Biochemist: Which surface does this minibinder cover on its target, the cytosolic fatty-acid binding proteins domain-containing protein from Daphnia?

The target sequence is: MENQQKRLDFIGQIVGKYSLVEQVNYEEYLKAIGLTMAKRAIAINQVPCVDLTVQDDEWSVQITGISKDSDFKFYLGVEMKRVTLDGRQVTDLFTLVDEGDQLKILQKETWGNFLEAVIVHEFDGDDWDMTITFGDVTCVRHFRRE

The 94-residue starting binder is: NKKGYFFKSEMDKEMIVWTLRGFLGPEIDDKMWKNVKKGDDFTAKKAKDIHKVIKKNYGEKIAKKAKPLIDFLVEKTKKGEFTLDVLIDWVDSQ

The two are predicted to dock like this:
Amino acid sequence: MENQQKRLDFIGQIVGKYSLVEQVNYEEYLKAIGLTMAKRAIAINQVPCVDLTVQDDEWSVQITGISKDSDFKFYLGVEMKRVTLDGRQVTDLFTLVDEGDQLKILQKETWGNFLEAVIVHEFDGDDWDMTITFGDVTCVRHFRRE
Amino acid sequence: NKKGYFFKSEMDKEMIVWTLRGFLGPEIDDKMWKNVKKGDDFTAKKAKDIHKVIKKNYGEKIAKKAKPLIDFLVEKTKKGEFTLDVLIDWVDSQ
């Protein structure tokens, strides 16, 4: 149907490889979620590459260029459990949000008692922006297509 | 025995440098780390060289901040016990 075609067009526009090119308030976000100083010092200097693919409704995220390469898979609208690179045991939920003329990916990530980060993924041409909100902290990580 | 090296990859060398920069502060520039990144092993000699460079380039106040770190590095490298994880744990306990 029309919504399925819009989703397929969006997926076709956003899959591929991206590298981190800029970030704002990332260390403040890492502090807020509880990373130690040494782990923050390492994290803020890494330059991850993310390979995003989708096959048969299964999204695959492969992350390289970090201390330990990582990947995970998800389905939109389906809660999934994983261990984040920073060591949190989280429940992630990815959904599509339609705000008129473009789709966004909303990621709700929960752990512990009542802790939640909300990540809004926005794609515009070669650019992928993650806007992370946790408590009073807003962090932006900007990736660009390789 | 073959205990001459304390890290296993070029990425470990980078993470050691990043951890040291995080501990000592952002005012220390990249030319100091050039000597740390060279060579295959991190040694007690390199730890002492780092301290001399810090004192020469950044003064006594910053060198005093670095002293307990350097003493730790010298001790662990002489005993063949230095690893990235050992450094991370020590820095985080300060």

Structural biologist: It covers a largely nonpolar stretch of helix and nearby loops. All structures and outcomes here are computed, not measured. From binder helix 1, M15 rests on target I42 and S67, and W18 on target I42, N45 and Q46. From helix 4, I88 meets target A38 and I42, and V91 meets A38. Binder D92 lies against target T36 and A38, hydrogen bonding to T36 and the backbone of M37 and A38.

Biochemist: Taking that as the template, our best design so far, what do Y5F and T43S do?

Structural biologist: The mutant is about level by the score, so the template stays. Neither binder loop position has a steady target contact, before or after.

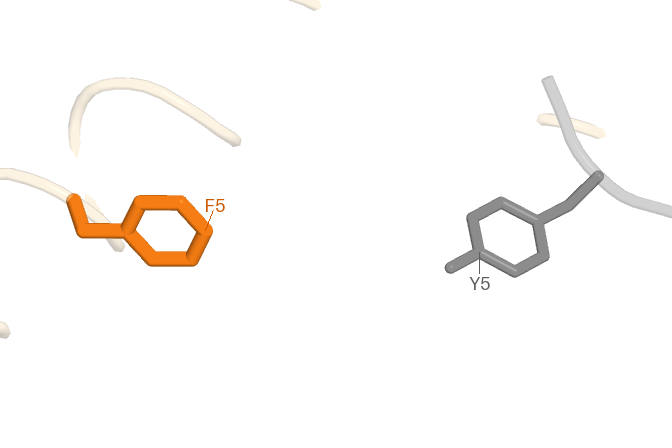
Binder Y5F, with no target residue near enough to draw; close-ups show old side chains in gray, new ones in orange and target residues in blue. In every panel, a dashed line is a polar contact in that particular model; a bond that most other predictions lack is treated as absent in the text.

Biochemist: And G4K with D49N?

Structural biologist: The score is essentially unchanged, and neither replacement is kept. These positions, in a loop and helix 2, remain off the interface. Binder D92 loses its hydrogen bond to the target M37 backbone, apparently at little cost.

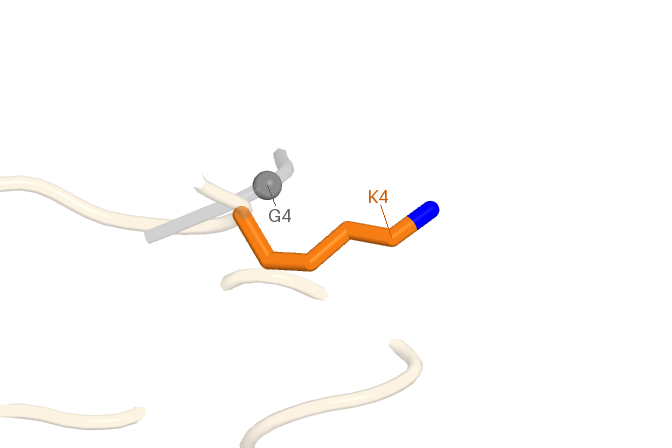
Binder G4K, with no target residue near enough to draw.

Biochemist: What about M15R and D92S?

Structural biologist: This mutant is far inferior by the score and is dropped. It cannot be placed reliably on the target, so its contacts are unknown. Arginine would bring charge against nonpolar target I42, and serine may be too short for aspartate's hydrogen bonds.

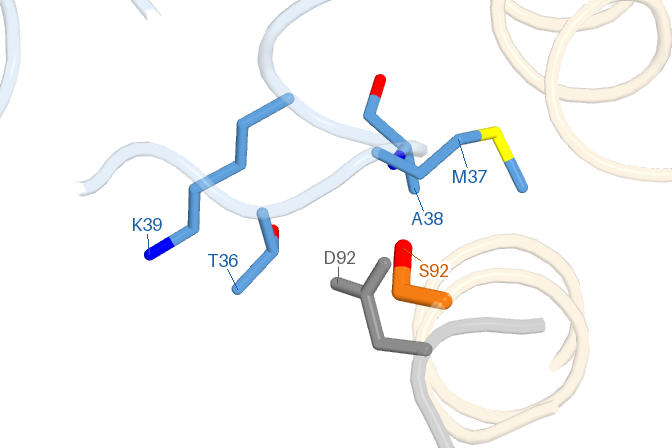
Binder D92S, overlaid on the template's pose beside target T36, M37, A38 and K39.

Biochemist: How do M15D, W18Q, G22I and I88W fare together?

Structural biologist: By the score they are far inferior, and the template stands. No dependable pose emerges. Polar residues at binder 15 and 18 probably weaken the packing around target I42. Tryptophan at 88 might crowd the interface, as might isoleucine where binder G22 grazes target M37 and A41.

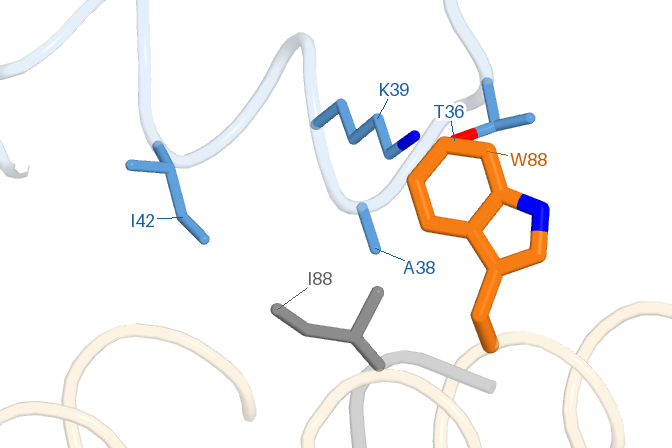
Binder I88W, overlaid on the template's pose beside target T36, A38, K39 and I42.

Biochemist: What happens with W18Y and D92L?

Structural biologist: The pair is rejected as far inferior by the score. Its placement is uncertain, but tyrosine offers target I42 a smaller ring, and a leucine side chain cannot hydrogen bond to target T36. Either could matter.

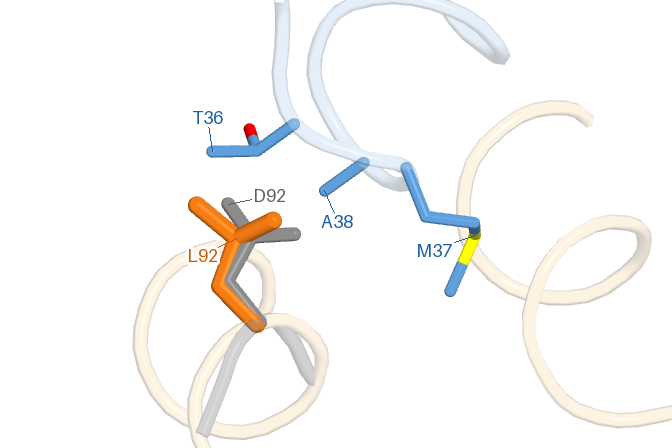
Binder D92L, overlaid on the template's pose beside target T36, M37 and A38.

Biochemist: And I88Y with D92F?

Structural biologist: The template remains far superior by the score. The mutant has no trustworthy pose. Aromatic rings may fit poorly where helix 4 meets target A38, and phenylalanine gives up aspartate's hydrogen bonding.

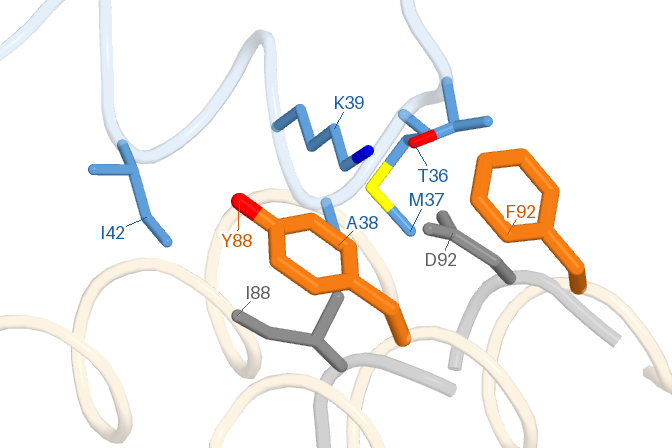
Binder D92F and I88Y, overlaid on the template's pose beside target T36, M37, A38, K39 and I42.

Biochemist: What do T19S and V91R give?

Structural biologist: A mutant far inferior by the score, which is set aside. Its contacts are unresolved. Serine trims binder T19, which only brushes target A38, A41 and I42, while arginine puts a long, charged chain where valine meets A38. Both plausibly suit this nonpolar patch less well.

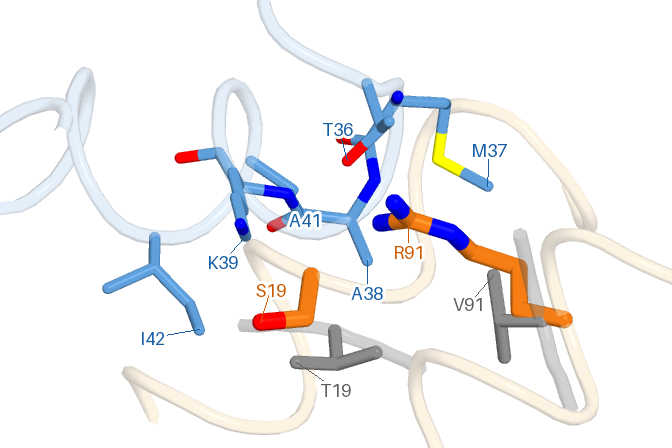
Binder V91R and T19S, overlaid on the template's pose near target residues including A38, A41 and I42.

Biochemist: How about V91Y with D92L?

Structural biologist: That is far inferior by the score too, and is not kept. Without a reliable pose, I can only suspect crowding at target A38 or loss of the hydrogen bonds from binder D92.

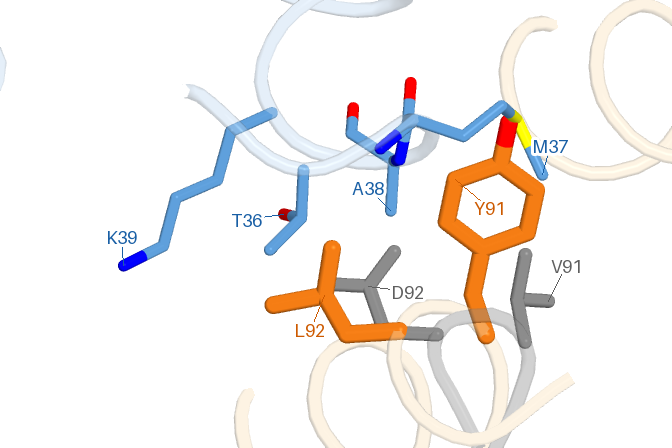
Binder D92L and V91Y, overlaid on the template's pose beside target T36, M37, A38 and K39.

Biochemist: And W18N with K61E?

Structural biologist: Far inferior by the score, so the template holds. No convincing complex is predicted. Binder K61, in helix 3, has no steady target contact, which makes losing the broad W18 ring against target I42, N45 and Q46 the likelier cause, though it is not isolated.

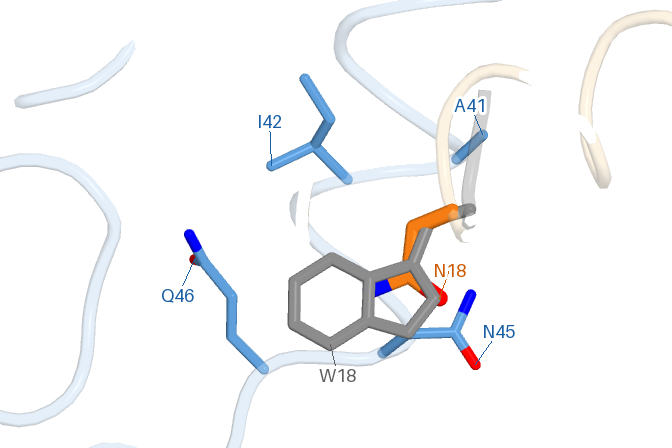
Binder W18N with target A41, I42, N45 and Q46.

Biochemist: What comes of M15W, W18Y, G22N and D92V?

Structural biologist: The combination is discarded, being far inferior by the score. Its pose is unsettled. It reshapes the face of helix 1 and removes the carboxylate beside target T36, so no single replacement can be blamed.

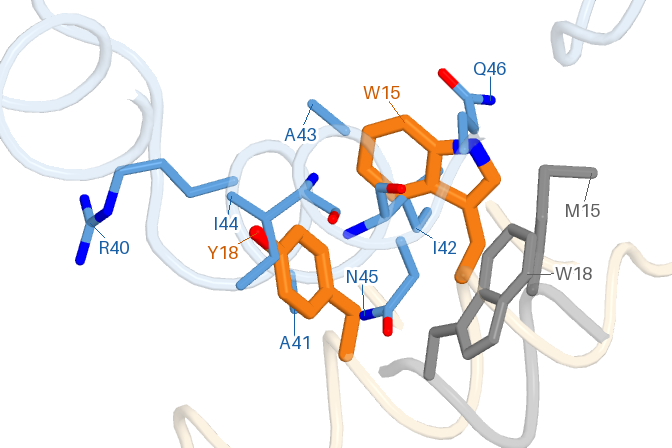
Binder W18Y and M15W, overlaid on the template's pose beside target R40 through Q46.

Biochemist: What about T19I and G22A?

Structural biologist: This mutant is superior by the score and becomes the template. In helix 1, where threonine only skims the target, I19 packs against target A38 and I42. Binder A22 settles on target M37, which glycine hardly reaches. Modest nonpolar additions probably fill spare room, though their separate shares are unknown.

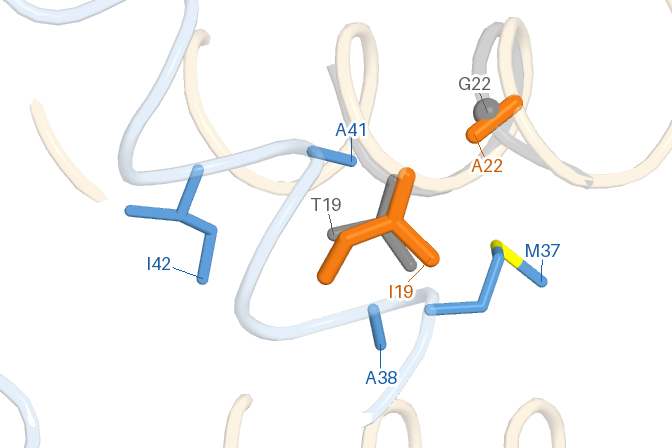
Binder T19I and G22A with target M37, A38, A41 and I42.

Biochemist: And F23Y with F42L?

Structural biologist: By the score the pair is superior, and both carry forward. Binder 23, in helix 1, lies against target M37 with either ring, and binder loop position 42 stays off the interface. The contacts do not explain the gain.

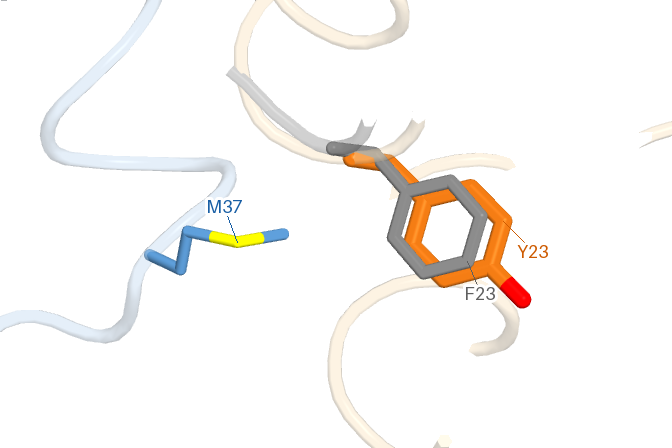
Binder F23Y with target M37.

Biochemist: How do D12E, E14K, L42F and T77I do?

Structural biologist: They are superior by the score and make the new template, restoring binder F42. None holds a target contact before or after, including 12 and 14 in helix 1 and 77 in helix 3, so the reason is unclear.

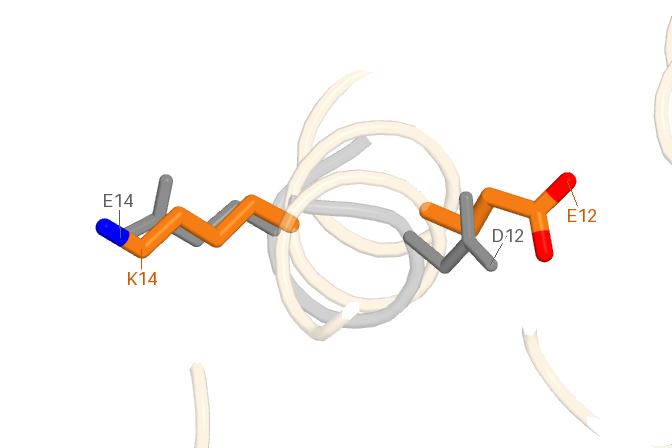
Binder D12E and E14K, with no target residue near enough to draw.

Biochemist: What do A22M and I88M do?

Structural biologist: They roughly tie with the template by the score and are not adopted. Binder M22 keeps target M37 and adds A41, while M88 touches target A38, K39 and I42, just as the template's I88 does. Binder W18 loses target Q46. Flexible nonpolar chains seem tolerated here.

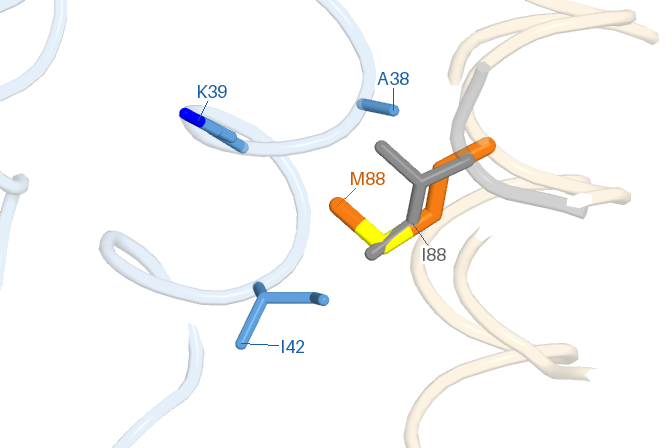
Binder I88M with target A38, K39 and I42.

Biochemist: And M15I with D92W?

Structural biologist: The result is far inferior by the score, leaving the template in place. It has no credible pose. Branched isoleucine may fit target I42 and S67 less well than methionine, and bulky tryptophan cannot accept hydrogen bonds as aspartate does.

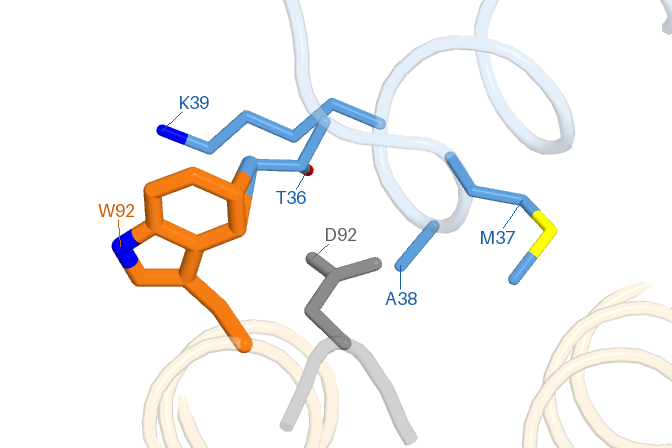
Binder D92W with target T36, M37, A38 and K39.

Biochemist: What happens with E12D and A22G?

Structural biologist: These reversions are inferior by the score and are not kept. Binder 12 stays off the interface, but G22 scarcely reaches target M37, and binder Y23 loses its contact there too. That suggests alanine's methyl supports packing around M37, perhaps also steadying helix 1, although E12D may contribute.

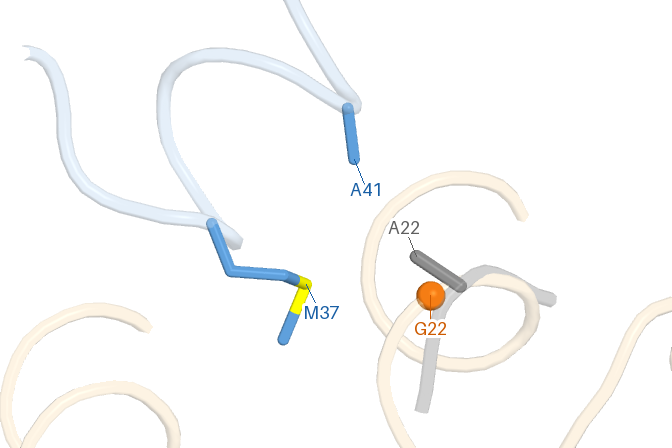
Binder A22G with target M37 and A41.

Biochemist: Which design is best overall?

Structural biologist: The template carrying D12E, E14K, T19I, G22A, F23Y and T77I. It is far superior to the start by the score, with a confidently predicted interface.

Its sequence is: NKKGYFFKSEMEKKMIVWILRAYLGPEIDDKMWKNVKKGDDFTAKKAKDIHKVIKKNYGEKIAKKAKPLIDFLVEKIKKGEFTLDVLIDWVDSQ

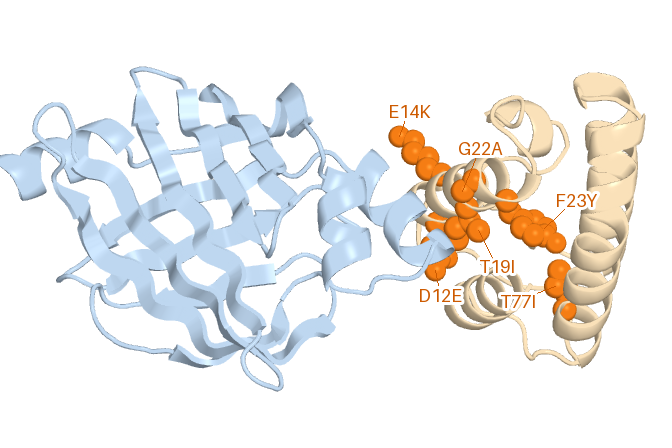
The final complex, with the target pale blue, the binder pale orange and side chains that differ from the start as orange spheres.

Biochemist: So what does this target want from a binder?

Structural biologist: The predictions favor nonpolar cover over target M37, A38 and I42. Binder M15 and the broad W18 ring meet I42, aliphatic I19 and I88 span A38 and I42, and A22 and an aromatic ring at 23 cover M37. Methionines at 22 and 88 are tolerated together. The predictions also favor binder D92, whose carboxylate suits target T36 and the backbone at the start of the target helix.

Every mutant replacing D92, M15 or W18 fares much worse, though always with other replacements present. On that evidence, avoid losing the aspartate, putting charge at binder 15 or 91, shrinking W18, adding aromatic bulk at 88 or 91, or returning to glycine at 22.